# Substitutions in an antibody Fv against a Bacteroidota peptidylprolyl isomerase

Target, peptidylprolyl isomerase from Bacteroidota (residues unprefixed): MKKFLTLMVFMLAIGFSSQDALAQQRPEDTAKMKVAEITETLNLNGEQQRALFRVFVKKEAAYDKQVAGKDLNNASVLAAKKEIDATFEKELKATLTAEQYQKYKATIEK

Starting Fv (heavy chain H:, light chain L:, each numbered sequentially): VH: EVQLEQSGAELMKPGASVKISCKATGYDLTDSEMEWIKQRPGHSLEWIGEIGPKDGLAYYNEKVKGKVTFTADASSNTAYMQLSSLTSEDSAVYYCARSKNGEFYWGQGTTLTVSS VL: DIELTQSPATLSVTPGDSVSLSCRASQSIKNGLHWYQQKSHESPRLLIKYASTLESGIPSRFSGSGSGTDFTLSINSVETEDFGVYFCQQEVSILITFGGGTKLDIK

This is the structural model for those sequences.
């Protein structure tokens, strides 16, 4: 009985943790979640939502390839991160109105 | 003068694949998203998805997941939609459309007929 | 998904009549609605953007109104060139959806 209950709890914990991790690890899934949050906060239209989805997918994919699991004290890794972040900020600004961008910086990036 | 010229009508057998082209003239394809829309006879317009030609990234309607693939070639100023594993439900007119600043410019449409 | 319901499905009129076409959204889309005209064997043409803004080059007999869930396209004094199908489209959701269309026929 204890072994069976432990396995049931373990399976639920693994299932829950695995599902959350998988959902957050894929660039597309992460991008959808972030766009949904930002849409509610900033009242994005459909065009902005799809453009922002692509901006986040691009950022997450670049991070996975060039930054994740690497040493940020390495100069070329840090330079790659700075370039990815700068591109993201430029593309985010181009997608949002000035008012939306200010609100994003004040509320979502806080 | 912005124009979208689509490839010609296609007659295909079930199970085949087809690639529809959409050539842009009068603007740079990389300046805006390209929309793809399906219209079956007697039915409304159905949005398939869009591609951002600069980075080749797309957003697909979940109803067409695994059915369609969008690509674009900046050197030829042409966008493409490939449909795979064709069935009779894929018989329709397919449109490409540019969407920028609320202005929509539609191609002339491409008729696809899937028949045994 | 945001569902758009257009009514009537078909409207038969005589040139010179004034008509109103309805589009109802399943949830509030504020002013995020566009209207298109599609003539037989042609691609759609944008008429009205953001519920009420007339597209450049569209005759002033066309107008749009409404917000939230209920929208109207009006044609004041229908002309023979106006016969065709009219679609509404929303761009509030990440998923674009269209209404079922209203066919404007000659009586």
């Amino acid at each position: 009985m204890k072994k069976f209950l432990t396995l049931m709890v373990f399976m639920l914990a693994i299932g829950f943790s695995s599902q959350d991790a998988l959902a957050q690890q894929r660039p597309e899934d992460t991008a959808k979640m972030k766009v949904a949050e930002i849409t509610e906060t900033l009242n994005l239209n459909g065009e902005q939502q799809r453009a922002l989805f692509r901006v986040f997918v691009k950022k997450e994919a670049a991070y996975d390839k060039q930054v994740a699991g690497k040493d940020l004290n390495n100069a070329s890794v840090l330079a790659a991160k700075k370039e990815i972040d700068a591109t993201f900020e430029k593309e985010l600004k181009a997608t949002l109105t000035a008012e939306q961008y200010q609100k994003y910086k004040a509320t979502i990036e806080k | 003068e912005v124009q979208l010229e689509q490839s010609g009508a296609e007659l295909m057998k079930p199970g085949a694949s087809v690639k529809i082209s959409c050539k842009a003239t009068g603007y740079d394809l990389t300046d805006s998203e390209m929309e793809w829309i399906k219209q079956r006879p007697g039915h409304s317009l159905e949005w398939i998805g869009e591609i951002g030609p600069k980075d080749g990234l797309a957003y697909y309607n979940e109803k067409v997941k695994g059915k369609v693939t969008f690509t674009a070639d900046a050197s030829s100023n042409t966008a493409y939609m490939q449909l795979s594993s064709l069935t009779s439900e894929d018989s329709a007119v397919y449109y490409c459309a540019r969407s920028k600043n609320g202005e929509f410019y539609w191609g002339q449409g491409t008729t696809l007929t899937v028949s045994s | 998904d945001i569902e758009l319901t257009q009514s009537p499905a078909t409207l038969s009129v005589t040139p010179g009549d004034s008509v109103s076409l309805s589009c109802r959204a399943s949830q509030s889309i504020k002013n995020g609605l566009h209207w298109y005209q599609q003539k037989s064997h042609e691609s759609p043409r944008l008429l009205i953007k953001y519920a009420s803004t007339l597209e450049s080059g569209i005759p002033s007999r066309f107008s749009g109104s409404g917000s939230g869930t209920d929208f109207t396209l009006s044609i004041n004094s229908v002309e023979t060139e106006d016969f065709g199908v009219y679609f509404c489209q929303q761009e509030v959701s990440i998923l674009i959806t269209f209404g079922g269309g209203t066919k404007l026929d000659i009586k």

All structures are modeled, and every binding effect is a prediction drawn from them rather than a measurement.

## Step 1: H:L57Q and L:K30R

H:L57, in CDR-H2, rests against R54, V57 and K58, while L:K30, in CDR-L1, hydrogen-bonds to N43. Predicted affinity after these substitutions is reduced. Glutamine retains only R54, and arginine merely grazes N43 and L44, so either loss could contribute. The starting design remains the running best.

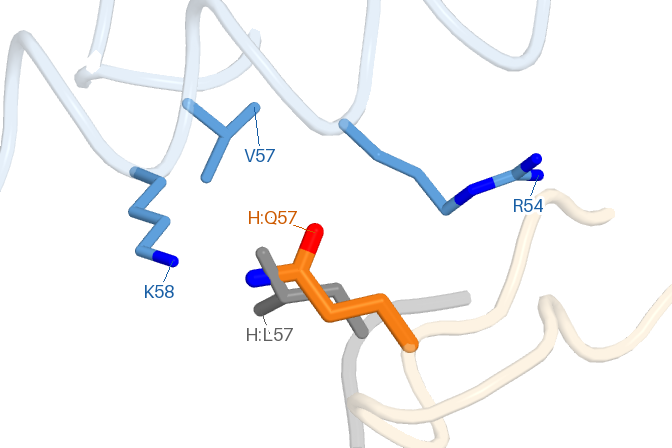
H:L57Q beside R54, V57 and K58, with the old side chain gray, the new one orange and target residues blue. Each close-up shows one of several predicted models, with close polar atoms joined by dashes; the text goes by what most predictions agree on, which may be fewer bonds.

## Step 2: H:E50F, H:A58L and L:I96Y

H:E50 forms salt bridges with R50 and R54, H:A58 grazes F53 and R54, and L:I96 lies against R50. With these substitutions, computed binding comes out weaker than for the running best. Both new aromatics contact R50, but the pose shifts and other heavy-chain carboxylates pair with the arginines. Removing the H:E50 charge plausibly forces this rearrangement.

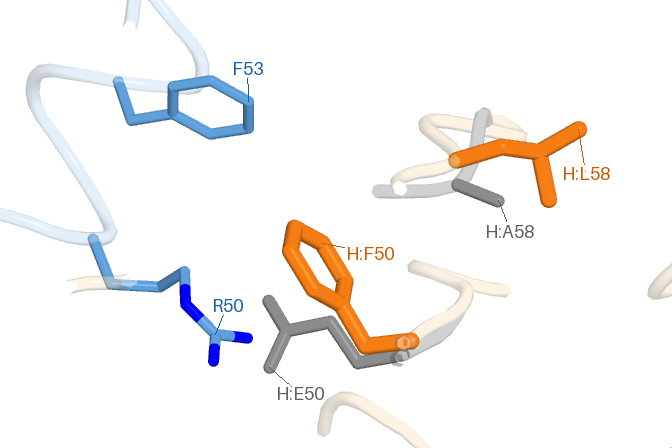
H:E50F and H:A58L near R50 and F53, with the old binder overlaid on the new pose.

## Step 3: H:G52A and L:I94H

H:G52 sits at the edge of R54. L:I94, in CDR-L3, contacts Q49 and R50 through packing and backbone hydrogen bonds. The pair pushes predicted binding downward. Alanine meets R54, but H:L57 loses V57. Histidine keeps the hydrogen bonds without packing against R50, suggesting a poorer fit.

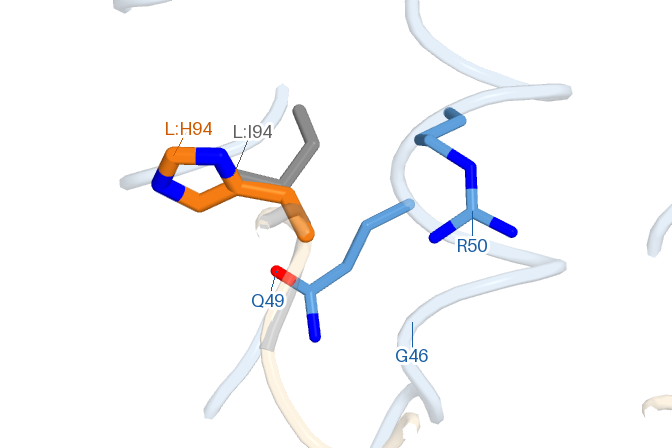
L:I94H with G46, Q49 and R50.

## Step 4: L:S93Q and L:I94Y

L:S93 lightly contacts G46, Q49 and R50, next to L:I94 on Q49 and R50. In this variant, predicted recognition is far poorer than in the running best. No reliable pose emerges, so crowding of the loop by two larger residues is only a conjecture.

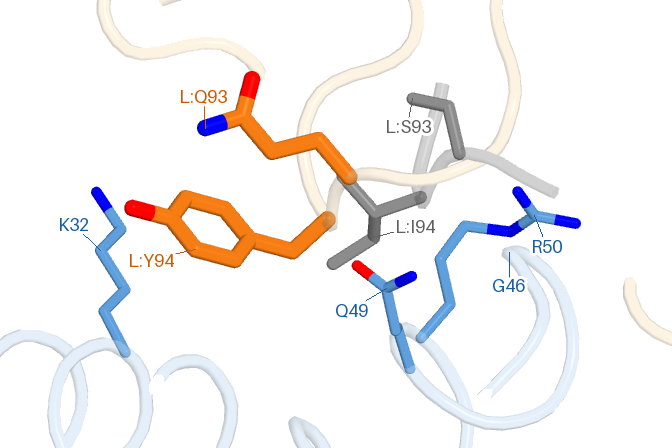
L:I94Y and L:S93Q with K32, G46, Q49 and R50.

## Step 5: H:L57F and L:I94L

H:L57 covers R54, V57 and K58, and L:I94 covers Q49 and R50. Modeled affinity after the exchange is reduced. Leucine preserves the isoleucine's contacts, while phenylalanine trades K58 for F53. New polar contacts appear, but the H:E50–R54 salt bridge and the L:V92–G46 backbone bond disappear, perhaps outweighing them.

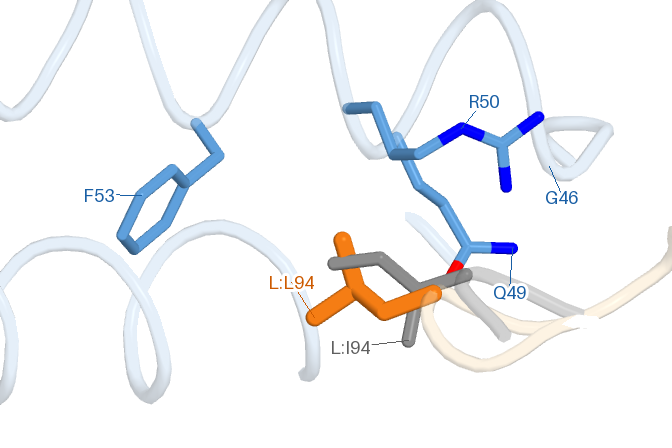
L:I94L with G46, Q49, R50 and F53.

## Step 6: H:E50Y, H:L57W and L:K30Y

The original residues supply salt bridges to R50 and R54, packing along R54, V57 and K58, and a hydrogen bond to N43, respectively. With three aromatics in their place, predicted binding comes out much weaker than for the running best. The pose shifts: H:Y50 meets R54, H:W57 keeps V57 and K58, and L:Y30 only brushes Q49. As in step 2, a ring probably cannot replace the H:E50 carboxylate.

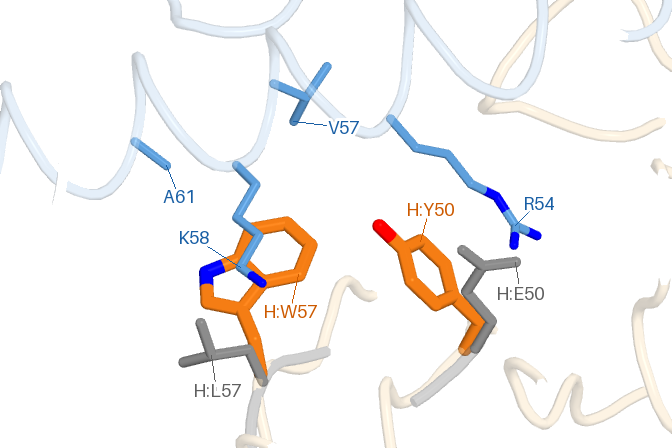
H:L57W and H:E50Y with R54, V57, K58 and A61, the old binder overlaid on the new pose.

## Step 7: H:E50D and H:D55Y

H:E50 pairs with R50 and R54, whereas H:D55 only skims R54. These substitutions leave predicted binding about where it was. Aspartate maintains the salt bridges, and tyrosine finds no stable partner. Charge appears to matter more than length at H:50. Neither substitution is retained.

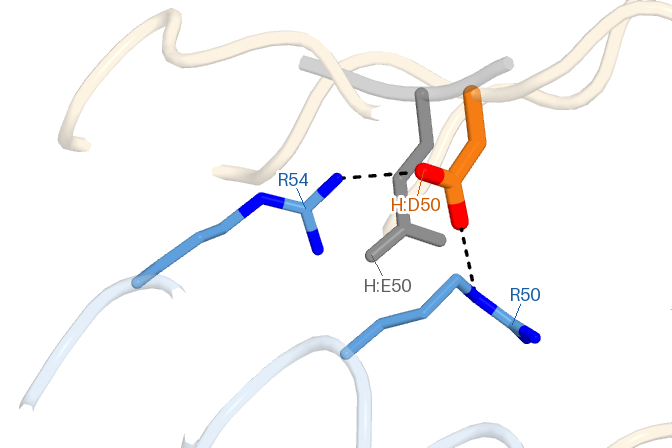
H:E50D with R50 and R54.

## Step 8: H:D55N, H:L57G and L:E91L

H:D55 skims R54, and H:L57 lies along R54, V57 and K58. L:E91 contacts G46, including a backbone hydrogen bond, and pairs with R50, but sits near the like-charged E47. In this variant, modeled recognition is about equal to that of the running best, which stays unchanged. Of these contacts, little beyond the G46 backbone bond survives. Relief of repulsion from E47 may offset the losses, though the contacts do not fully explain the tolerance.

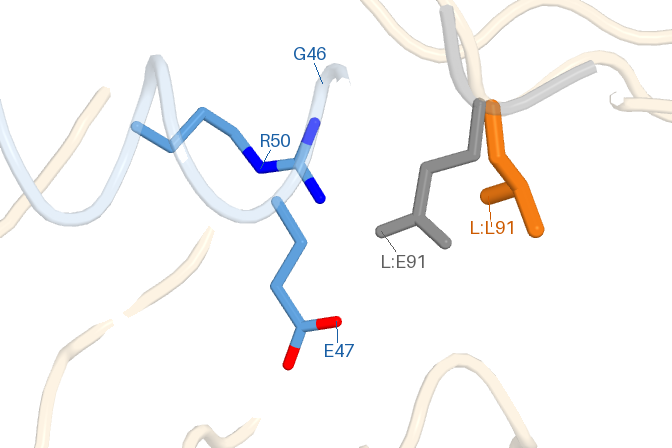
L:E91L with G46, E47 and R50.

## Step 9: H:L57Y, H:A58F and L:I96Y

H:L57 contacts R54, V57 and K58, H:A58 grazes F53 and R54, and L:I96 contacts R50. Predicted affinity after these substitutions is greatly reduced. The model settles on no dependable pose. The added rings may overfill the interface, but none can be singled out.

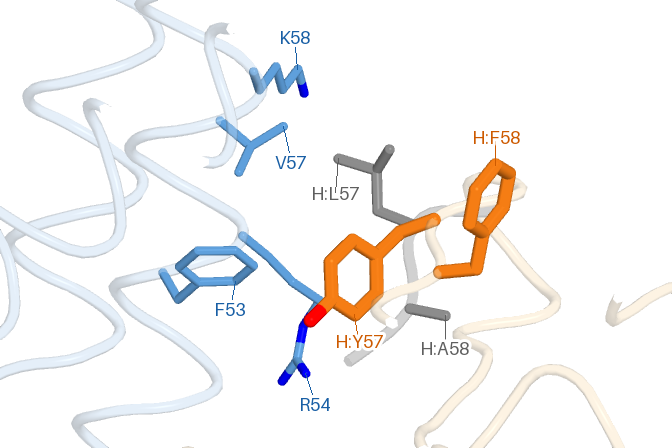
H:L57Y and H:A58F with F53, R54, V57 and K58.

## Step 10: H:Y59F and L:I96M

H:Y59 rests against K32 and F53, and L:I96 against R50. With this pair, computed binding comes out about equal to the running best, and neither is carried forward. Phenylalanine keeps F53 and gains R50, from which methionine withdraws; the H:E62–K32 salt bridge is lost. The tyrosine hydroxyl seems dispensable.

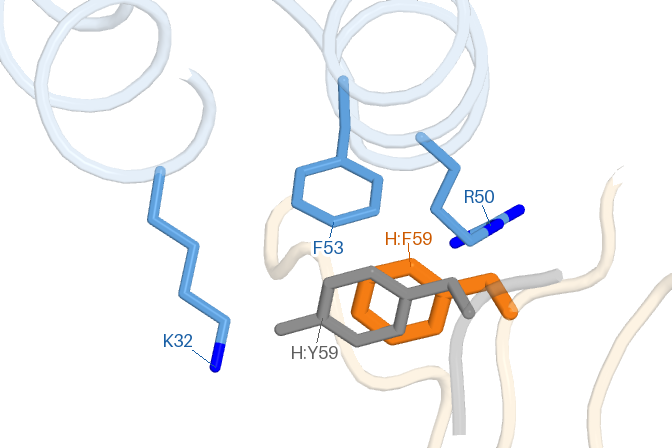
H:Y59F with K32, R50 and F53.

## Step 11: H:L57F, H:S99T and L:E91S

H:L57 spans R54, V57 and K58, H:S99 in CDR-H3 brushes E47, and L:E91 engages G46 and R50. Together, the substitutions push predicted binding downward. Phenylalanine again loses K58, threonine makes no lasting contact, and serine keeps only the G46 backbone bond. Because step 8 tolerates losing the L:E91 salt bridge, that loss alone is an unlikely explanation.

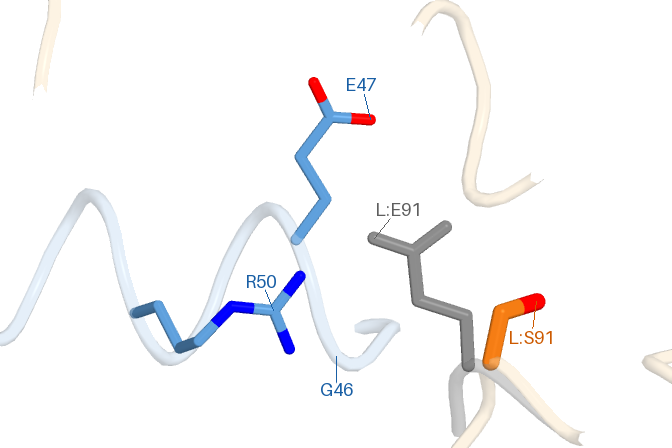
L:E91S with G46, E47 and R50.

## Step 12: H:G52L, H:Y59H and L:I94D

H:G52 borders R54, H:Y59 contacts K32 and F53, and L:I94 lies on Q49 and R50. In this variant, predicted recognition is far poorer than in the running best. Leucine reaches R54 and histidine contacts R50 and F53, but aspartate retains only a backbone bond to R50. It forms no salt bridge, suggesting that nonpolar packing suits L:94 better than charge.

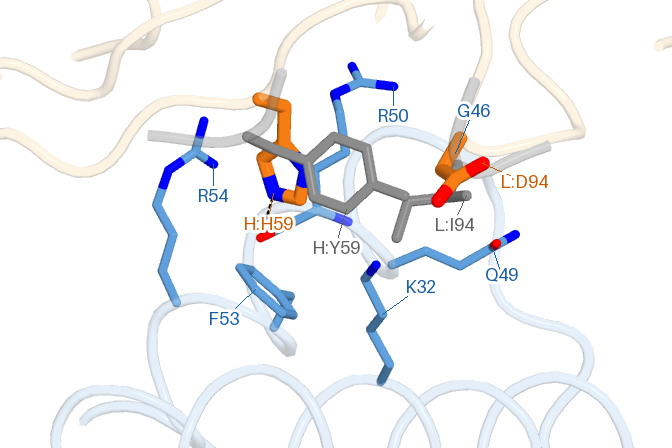
L:I94D and H:Y59H with K32, G46, Q49, R50, F53 and R54.

## Step 13: H:G52E, H:Y59N and L:S93I

H:G52 lightly contacts R54, H:Y59 rests on K32 and F53, and L:S93 skims G46, Q49 and R50. Computed affinity after these substitutions is sharply reduced. No credible pose is found. Enlarging two small residues and removing the ring beside F53 are both possible causes.

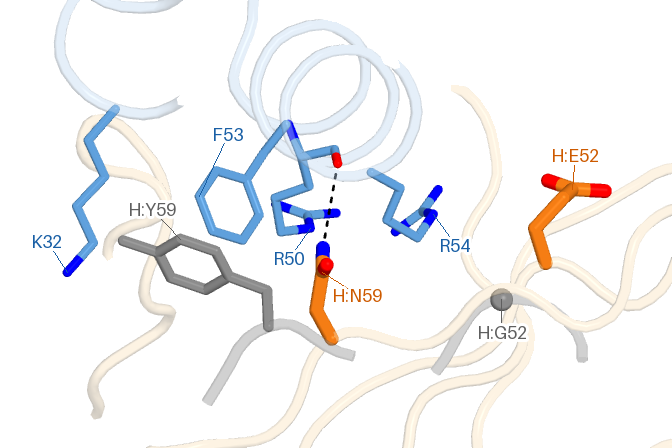
H:Y59N and H:G52E with K32, R50, F53 and R54.

## Step 14: H:L57I, H:A58K and L:S93L

H:L57 contacts R54, V57 and K58. H:A58 lies just off F53 and R54, and L:S93 just off G46, Q49 and R50. With these substitutions, predicted binding comes out much weaker than for the running best, still the starting design. The pose shifts, with isoleucine losing K58, lysine brushing E28 and L:L93 reaching A36. H:W47 and H:E50 stop packing against R50. Larger residues at H:58 or L:93 may displace the Fv.

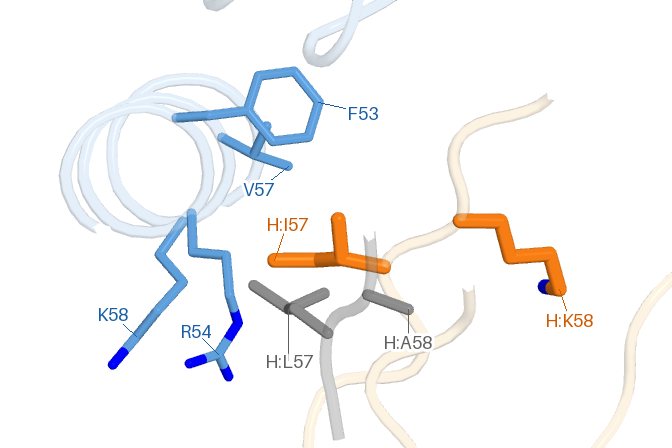
H:L57I and H:A58K with F53, R54, V57 and K58.

## Step 15: H:L57I and H:N101D

H:L57 lies along R54, V57 and K58, and H:N101 in CDR-H3 grazes E47. This pair pushes predicted binding upward and enters the running best. Isoleucine keeps the leucine's partners, H:D55 now packs against R54, and H:D101 still only grazes E47. A snugger CDR-H2 fit is plausible, although neither substitution is isolated. The result suggests that the step 14 decline involves the accompanying substitutions.

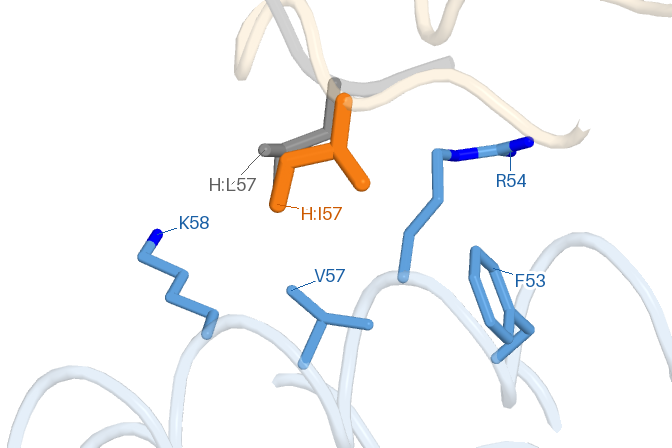
H:L57I with F53, R54, V57 and K58.

## Step 16: L:G32E, L:E91D and L:V92N

L:G32 has no stable target contact. L:E91 pairs with R50 and bonds to the G46 backbone, and L:V92 makes backbone hydrogen bonds with G46 and Q49. In this variant, predicted recognition is improved over the running best, and all three substitutions are kept. L:E32 packs against and hydrogen-bonds to N45, and L:K30 gains a bond to the N43 backbone. L:D91 keeps the glutamate's interactions and packs against G46, while L:N92 retains only Q49. Fuller engagement of the N43–N45 loop is a likely contributor.

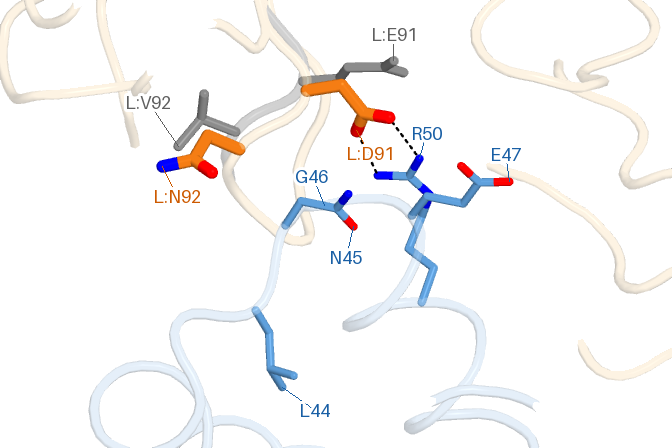
L:E91D and L:V92N with L44, N45, G46, E47 and R50.

## Final design: H:L57I, H:N101D, L:G32E, L:E91D and L:V92N

The overall best design has a confidently modeled interface and is predicted to bind far better than the starting Fv.

Final Fv: VH: EVQLEQSGAELMKPGASVKISCKATGYDLTDSEMEWIKQRPGHSLEWIGEIGPKDGIAYYNEKVKGKVTFTADASSNTAYMQLSSLTSEDSAVYYCARSKDGEFYWGQGTTLTVSS VL: DIELTQSPATLSVTPGDSVSLSCRASQSIKNELHWYQQKSHESPRLLIKYASTLESGIPSRFSGSGSGTDFTLSINSVETEDFGVYFCQQDNSILITFGGGTKLDIK

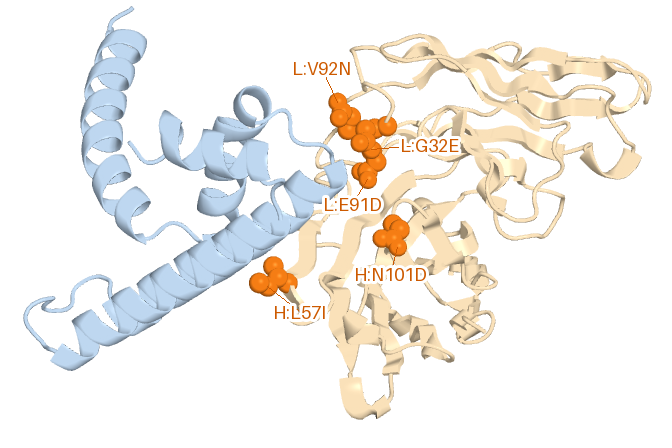
The final complex, with the target pale blue, the binder pale orange and side chains that differ from the start as orange spheres.

## What the predictions favor

The interface centers on the helical arginines R50 and R54. The predictions favor an acid at H:50, either glutamate or aspartate, supported by H:E33 at R54. L:D91 adds a salt bridge to R50, although a charge there is not indispensable.

Nonpolar packing surrounds these charges: H:W47 and L:I96 on R50, L:I94 on Q49, R50 and F53, and tyrosine or phenylalanine at H:59 on F53. Isoleucine at H:57 follows R54, V57 and K58, though glycine is tolerated in one combination. The CDR-L3 backbone bonds to G46, Q49 and R50, while the polar L:K30 and L:E32 engage N43 and N45.

The predictions disfavor aromatics at H:50 and H:57, replacement of L:I94, and enlargement of H:G52, H:A58 or L:S93. Each is tested only alongside other substitutions, so these cautions are inferences from recurring patterns.